# Reshaping a nanobody against FabG

A phenylalanine set in a loop stands out among the aliphatic and polar residues of one site on FabG, a 3-oxoacyl-[acyl-carrier-protein] reductase from Actinomycetes. This site was the target for a 123-residue nanobody. Every structure and every effect on binding described here was computed rather than measured.

Target sequence: MSERFAGKIALVNAAAGAGIGAAVVRKLLNHGASVAISDRSATRLNQLATELTAIHGADRVLAQVADAGDENQVNEVFAAVEARFGRLDVLVNSVGLNQLSPFPDTPLDSWNLVLTTSLTAHFLHARAAWPLLLRSSAPAIVNVSSLASESPAPFGEVAYASAKAGVLGLTRALATEGAASGIRVNAVVPGLIWNERLTAGVAAEYVDDYRSKRWFDRDGEPDEVADLILFLASEESGNVNGQAVKVGA

Starting nanobody: EVQLVESGGGLVQPGRSLTLSCAASGFTFSFSRMGWYRQAPGKQRELVAAIFRKSTNYADSVKGRFTISRDNAKNSIYLQMNSLRPEDTALYYCAKYFLTIDDDEVYKEYDYWGQGTQVTVSS

Modelled complex:
Amino acid sequence: MSERFAGKIALVNAAAGAGIGAAVVRKLLNHGASVAISDRSATRLNQLATELTAIHGADRVLAQVADAGDENQVNEVFAAVEARFGRLDVLVNSVGLNQLSPFPDTPLDSWNLVLTTSLTAHFLHARAAWPLLLRSSAPAIVNVSSLASESPAPFGEVAYASAKAGVLGLTRALATEGAASGIRVNAVVPGLIWNERLTAGVAAEYVDDYRSKRWFDRDGEPDEVADLILFLASEESGNVNGQAVKVGA
Amino acid sequence: EVQLVESGGGLVQPGRSLTLSCAASGFTFSFSRMGWYRQAPGKQRELVAAIFRKSTNYADSVKGRFTISRDNAKNSIYLQMNSLRPEDTALYYCAKYFLTIDDDEVYKEYDYWGQGTQVTVSS
């Protein structure tokens, strides 16, 4: 299992931080992959890249700062992947942004920002990755949606819920078009994933709403979501396509 | 149109009390995140207190002396300032903000500010 992704090249966006993206990156590297990591934060991304390079060697890590919602910056990420690795086997779209605002007060600019970062960014990455994925013998895309897509909390996440539901539609449509080329496209649908910053930053009622939907008396962890993402990215899921899989709810 | 109108500022002696008010309109008040900021001459604007539903938080320099509260029926927040000190002298602003959740980080994003009300603590 430690060489499960040996020889595979993966890109993970929104990779820096304490969340799902970083957990995926660490697991891919531990299983033999080479990774390209992107994030809008140069500081967080450089810290992660330094850590990963010290553990796994510089040859297996490519870091590129990018705003996931900017078409030109996304295209530059994949130009760097092509220049460095010449191929791509796995795309993980972990990027998203939520803005909690009561629906009647939600500015159009906030709606557009949330959709751009949480839905359009997935489209931009998939489109830019597609030519490289066509070179792979077993290409896969995994999109991170959210439980908000079907069971949003009533605390001001209308744009986020809409965008993350759109990710499920994007997943099915890409799976349909990519099947003839062997490209598999699936989504994960996480519930509440524990993050120390959440309890400091959001209302208890928001957290409690998501906790009421969990099956087990514990919050999900980034590693649990990452394990599902690796399964969907691996050849072990070779006949799983166009699916949306819940985790932690 | 969002409007935030501060009142209740003035000149007070050290050790005395003052209550600031902020009347709000143009948005869903009871579900919004509100706060008080202050700016002393030559200093950066700093958070004094914030409130959302039942949750409050305060700058260390004012803990135990200042209390933020809100009245949803009047669409207003208040700042009760007790044991005032000369260093509390500042222009006090009412602010509305929302939360952005970005890759598990939570940021306050400030939408709107009032014009401010001056508090001067002086002998």

Numbering is sequential along each chain, and residues belong to the nanobody unless assigned to the target. At the start, Leu99 and Ile101 of CDR3 paired backbone to backbone with target strand residues Leu100 and Asn98. In CDR1, Thr28 hydrogen-bonded to target Asp105, while Arg53 of CDR2 formed a salt bridge with target Glu205. Each variant was made from the current lead, the best design up to that point.

## F52V and V106W

Together, F52V and V106W were predicted to impair binding. Phe52 had rested against target Ala203, and Val106 against target Gly201. The variant had no reliable modelled pose, so lost packing at one position and crowding at the other remain conjectures. The starting design was retained.

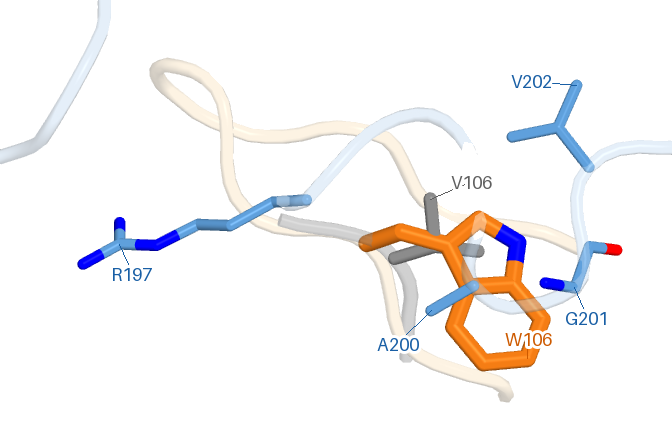
V106W beside target Arg197, Gly201 and Val202, with the old side chain gray, the new one orange and target residues blue. Here and below, any dashes link polar atoms that lie close in one sampled model; only those that persist from model to model count as bonds in the text.

## F52M and Y107S

Predicted affinity was lower with F52M and Y107S. Flexible methionine replaced the ring that had met target Ala203, while Tyr107 had no consistent partner to lose. The binder could not be placed with confidence, and both replacements were dropped.

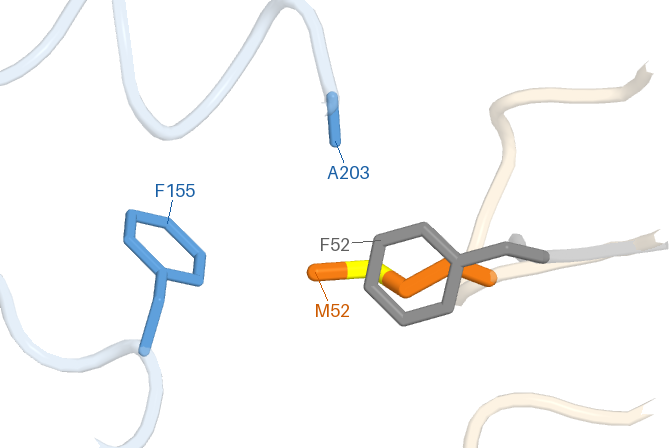
F52M near target Phe155 and Ala203.

## F27Y and I101T

The pair F27Y and I101T was predicted to destabilize the complex severely. Phe27 had only grazed target Asp105, whereas Ile101 had paired with the target strand and packed against its Leu100. Smaller, polar threonine may have undermined that anchor, but no dependable structure emerged.

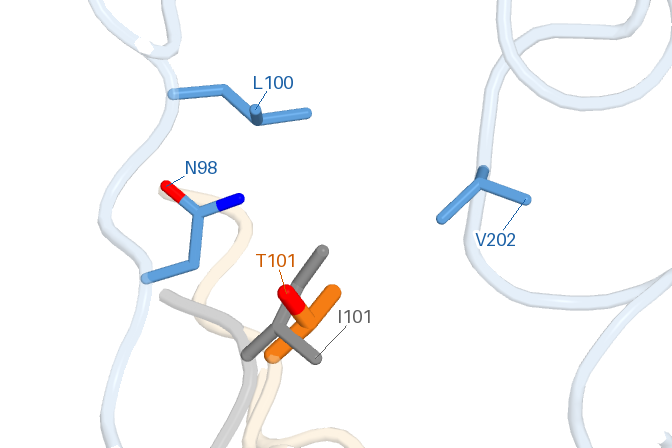
I101T with target Asn98, Leu100 and Val202.

## R53Y, E105G and E109S

The variant carrying R53Y, E105G and E109S was predicted to bind more tightly and became the current lead. Position 53 traded its salt bridge for packing against target Glu205 and Phe155, the loop phenylalanine. Gly105 gave up a salt bridge to target Arg44, Ser109 brushed target Gln99, and Phe98 gained contact with target Ser101. Aromatic packing may have outweighed the lost charge pairs, although no replacement was tested alone.

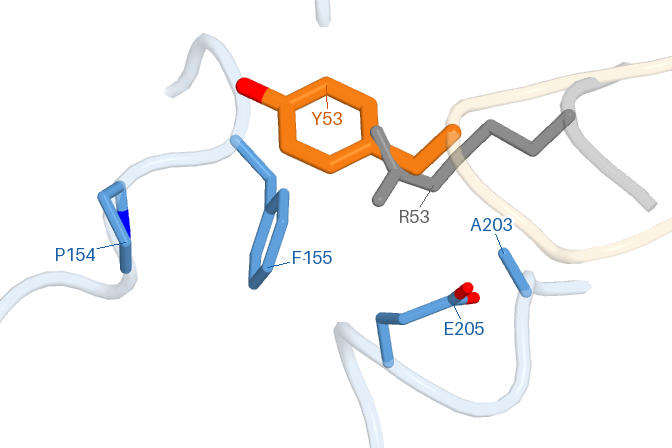
R53Y among target Pro154, Phe155, Ala203 and Glu205.

## F31E and F98I

F31E with F98I was predicted to stabilize the complex, and both were carried forward. Glu31 packed against target Pro102, which Phe31 had only skimmed in the current lead. Ile98 kept target Gln99 and Ser101 as partners and exchanged target Pro107 for Leu100, suggesting that a compact side chain suited the strand. Elsewhere, Ser55 and Tyr107 gained hydrogen bonds to target Ala204 and Arg40, respectively.

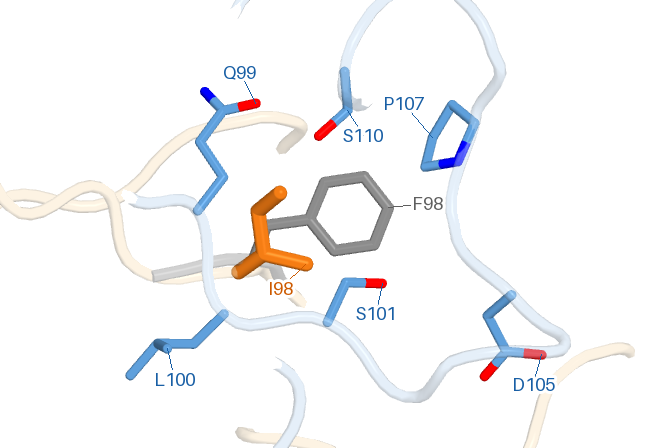
F98I alongside target Gln99, Leu100, Ser101 and Pro107.

## S32M and I98E

Predicted affinity was far lower after S32M and I98E. Met32 made fuller contact with target Pro102 and Asp105, but Glu98 lost target Gln99 and Leu100, keeping only Ser101. A plausible cost was stripping water from a carboxylate where a hydrophobic group had sat.

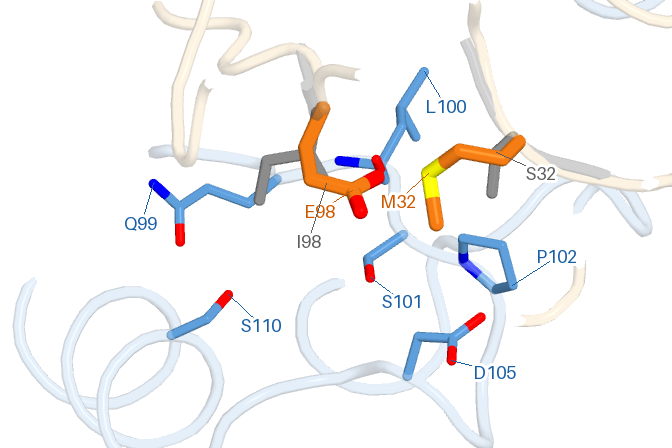
I98E and S32M with target Gln99, Leu100, Ser101, Pro102 and Asp105.

## K54R and Y97F

K54R and Y97F were predicted to be harmless together but brought no gain, so the current lead stood. Arg54 preserved a backbone hydrogen bond to target Glu205 and added a salt bridge, while position 97 made no lasting contact. Competition from water may have limited the new bridge's value.

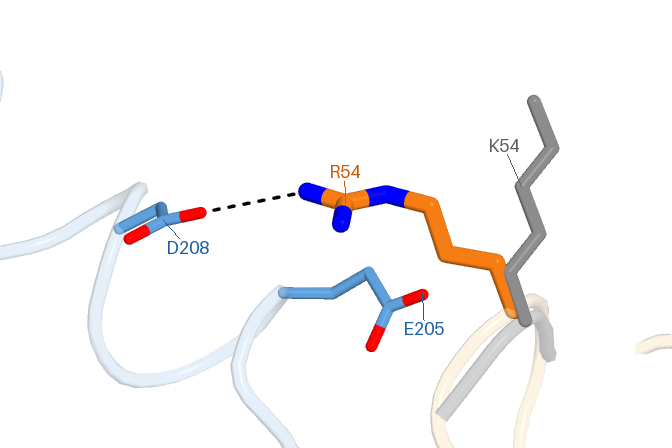
K54R near target Glu205 and Asp208.

## F27Y and Y110I

With F27Y and Y110I, the nanobody was predicted to bind more weakly. Position 27 still only grazed target Asp105. Tyr110 had lain against target Pro107, Asp109 and Ser110, hydrogen-bonding to Asp109 and the Ser110 backbone, and isoleucine kept none of this. Ile98 also lost packing, so the ring may have steadied more of CDR3.

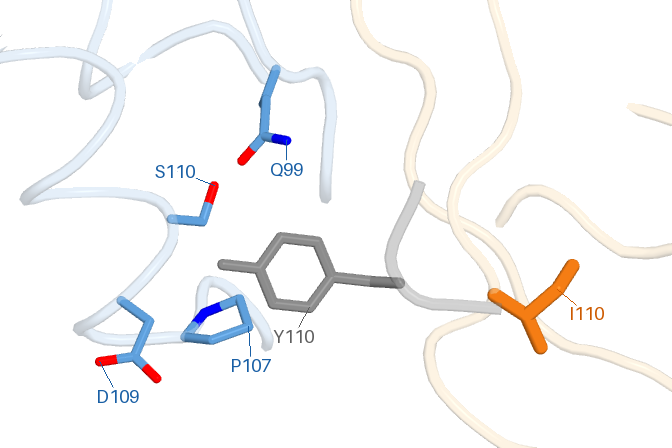
Y110I beside target Pro107, Asp109 and Ser110.

## L99P and Y107R

The combination of L99P and Y107R was predicted to be harmful. Pro99 retained the backbone hydrogen bond to target Leu100 and packed against it, but lost target Val202. Arg107 replaced a hydrogen bond to target Arg40 with a nearby like charge. Either change could have contributed.

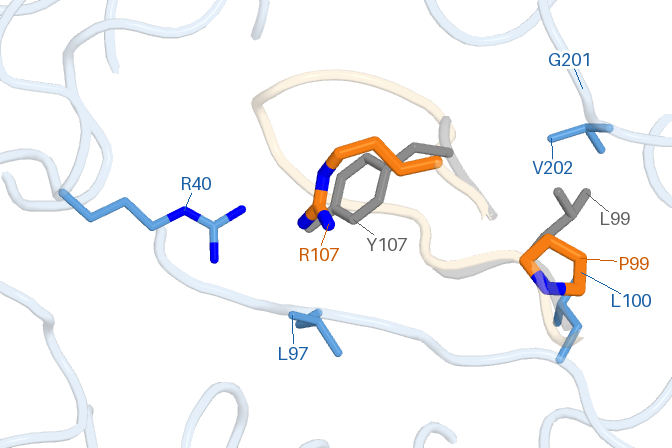
L99P and Y107R with target Arg40, Leu100 and Val202.

## L99H, I101S and V106E

L99H, I101S and V106E were predicted to impair binding greatly. Between them, the old side chains had covered target Leu100, Leu198, Gly201 and Val202. Polar replacements probably matched this nonpolar surface poorly, though the modelled complex was too uncertain to show how.

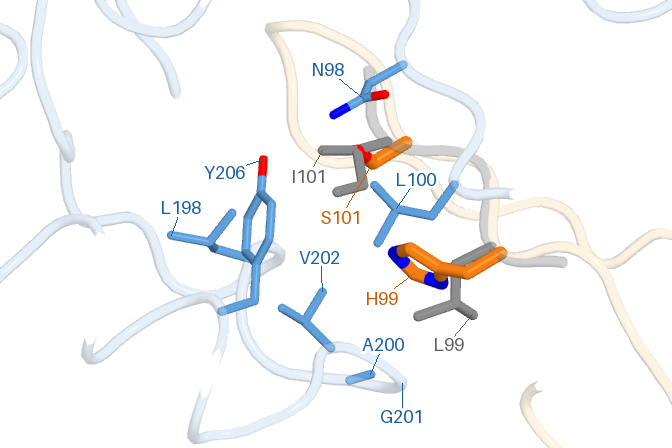
L99H and I101S among target Asn98, Leu100, Leu198 and Val202.

## I98W and Y107L

A variant with I98W and Y107L was predicted to bind far more weakly. Trp98 left target Gln99 and Leu100 for target Pro107 and Ser110, while Tyr110 lost much of its hold on that same patch. The bulky indole may have displaced it. Leu107 also forfeited the hydrogen bond to target Arg40.

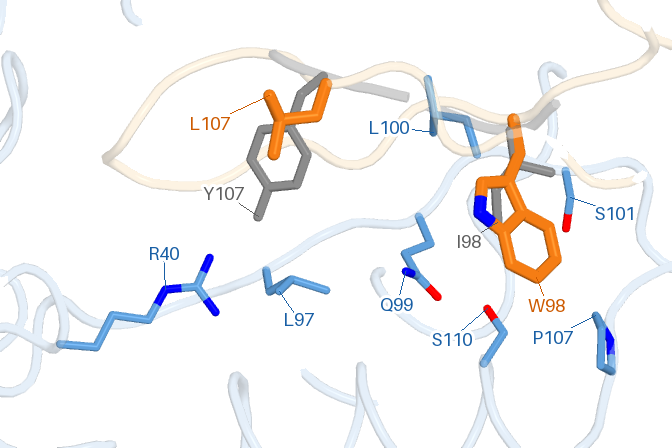
I98W and Y107L with target Arg40, Gln99, Pro107 and Ser110.

## K54R and D111I

K54R paired with D111I was predicted to improve binding, and this variant became the current lead. Arg54 made the same backbone hydrogen bond to target Glu205 as lysine had, and position 111 had no steady partner before or after. The contacts did not explain the gain.

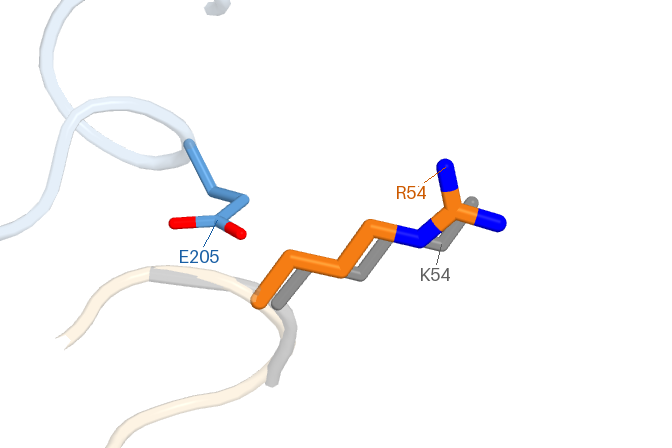
K54R beside target Glu205.

## N57D and K108E

Predicted affinity was essentially unchanged by N57D and K108E, and neither was kept. Both made the nanobody more negative, but at positions that did not consistently engage the target.

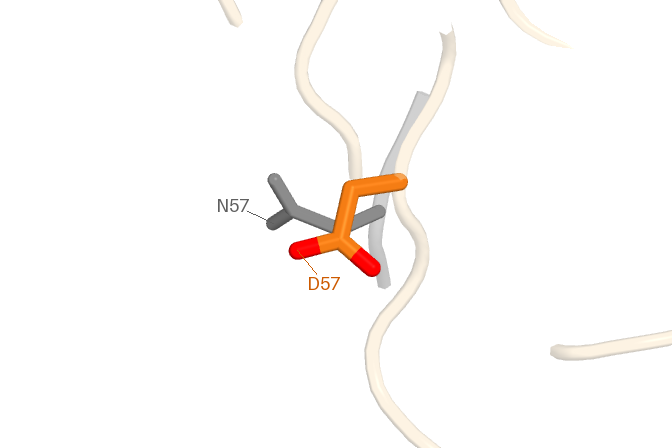
N57D, with no target residue close enough to be drawn.

## Y97F and Y107R

Y97F with Y107R was predicted to be harmless, leaving the current lead in place. Position 97 again lacked a partner, and Arg107 again approached target Arg40. By now, however, Tyr107 had no steady hydrogen bond to lose. That difference, or the absence of L99P, may explain why arginine was tolerated here.

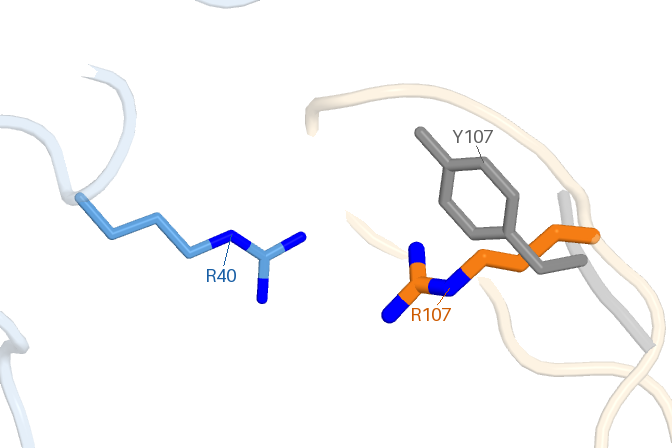
Y107R near target Arg40.

## I98Y, T100L and V106W

I98Y, T100L and V106W were predicted to destabilize the complex sharply. Tyr98 hydrogen-bonded to target Ser110 but lost target Gln99 and Leu100. Leucine at binder position 100 could not reproduce threonine's hydrogen bond to target Gln99. Trp106 abandoned target Leu198, Gly201 and Val202 for Arg44 and Arg197. New contacts from Asp103 apparently failed to compensate.

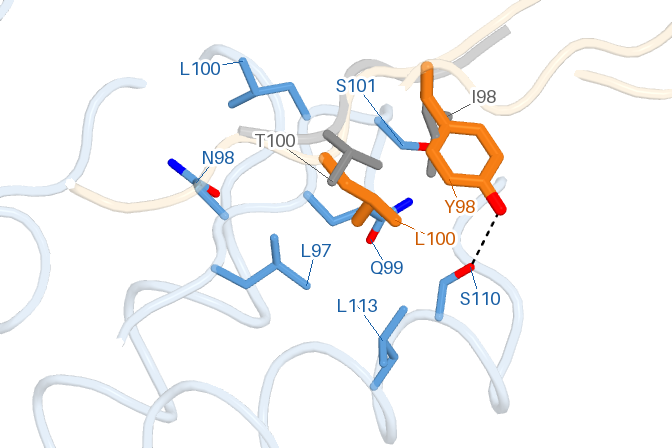
I98Y and T100L along target Leu97, Gln99, Leu100, Ser101 and Ser110.

## E31G and Y53R

Predicted affinity was lower with E31G and Y53R. Lacking a side chain, Gly31 scarcely reached target Pro102. Arg53 still met target Phe155, but lost the packing against target Glu205 without recovering its original salt bridge. Either loss could have mattered.

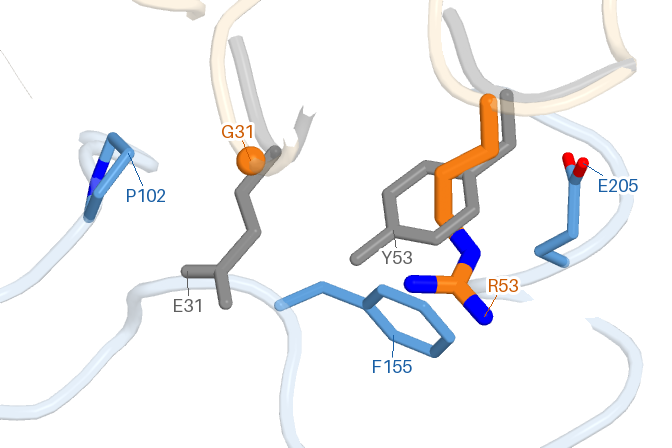
Y53R and E31G with target Pro102, Phe155 and Glu205.

## T28S, G105S and Y110F

T28S, G105S and Y110F were predicted to leave binding about the same and were not adopted. Ser28 preserved the hydrogen bonds to target Asp105, and binder Ser105 made only glancing contacts. Phe110 lost a hydrogen bond but still covered target Pro107, Asp109 and Ser110, suggesting that the ring mattered more than its hydroxyl.

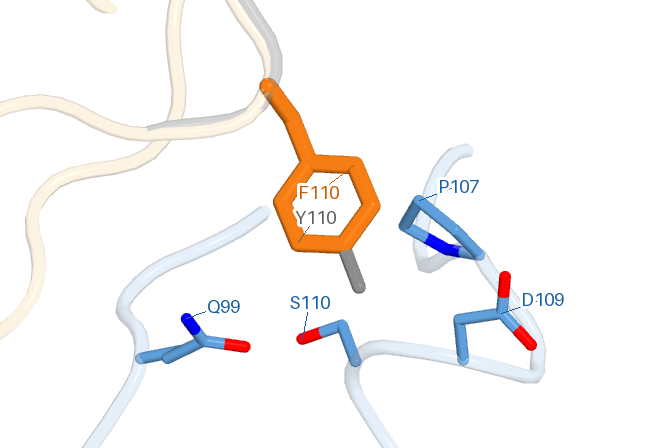
Y110F beside target Pro107, Asp109 and Ser110.

## The final design

The best design was the lead established by K54R and D111I, which also carried F31E, R53Y, F98I, E105G and E109S. Its predicted affinity was far higher than that of the starting nanobody, and its interface was modelled with confidence.

Final nanobody: EVQLVESGGGLVQPGRSLTLSCAASGFTFSESRMGWYRQAPGKQRELVAAIFYRSTNYADSVKGRFTISRDNAKNSIYLQMNSLRPEDTALYYCAKYILTIDDDGVYKSYIYWGQGTQVTVSS

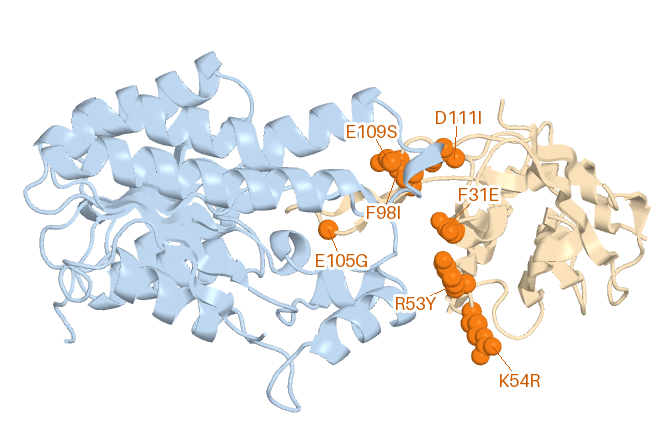
The whole final complex, with the target pale blue, the binder pale orange and side chains that differ from the start as orange spheres.

## What this target wants from a binder

The predictions favor a CDR3 that pairs its backbone with target Asn98 and Leu100 and surrounds that pairing with modestly sized hydrophobic side chains. Ile98 lay along the strand, Leu99 and Ile101 supplied the backbone bonds, and Thr100 hydrogen-bonded to target Gln99. Ile101 and Val106 covered target Leu198 and Val202.

Around this core, the predictions favor aromatic rings at positions 52 and 53, next to target Phe155, and at 110, against target Pro107, Asp109 and Ser110. A small hydroxyl side chain at 28 suited target Asp105, and position 31 appeared to need enough length to reach target Pro102.

Because replacements came in groups, these preferences are inferences. The changes to avoid are those that accompanied lower predicted affinity: glutamate, tyrosine or tryptophan at 98, proline or histidine at 99, small polar residues at 101, bulk or charge at 106, and loss of the ring at 52, 53 or 110.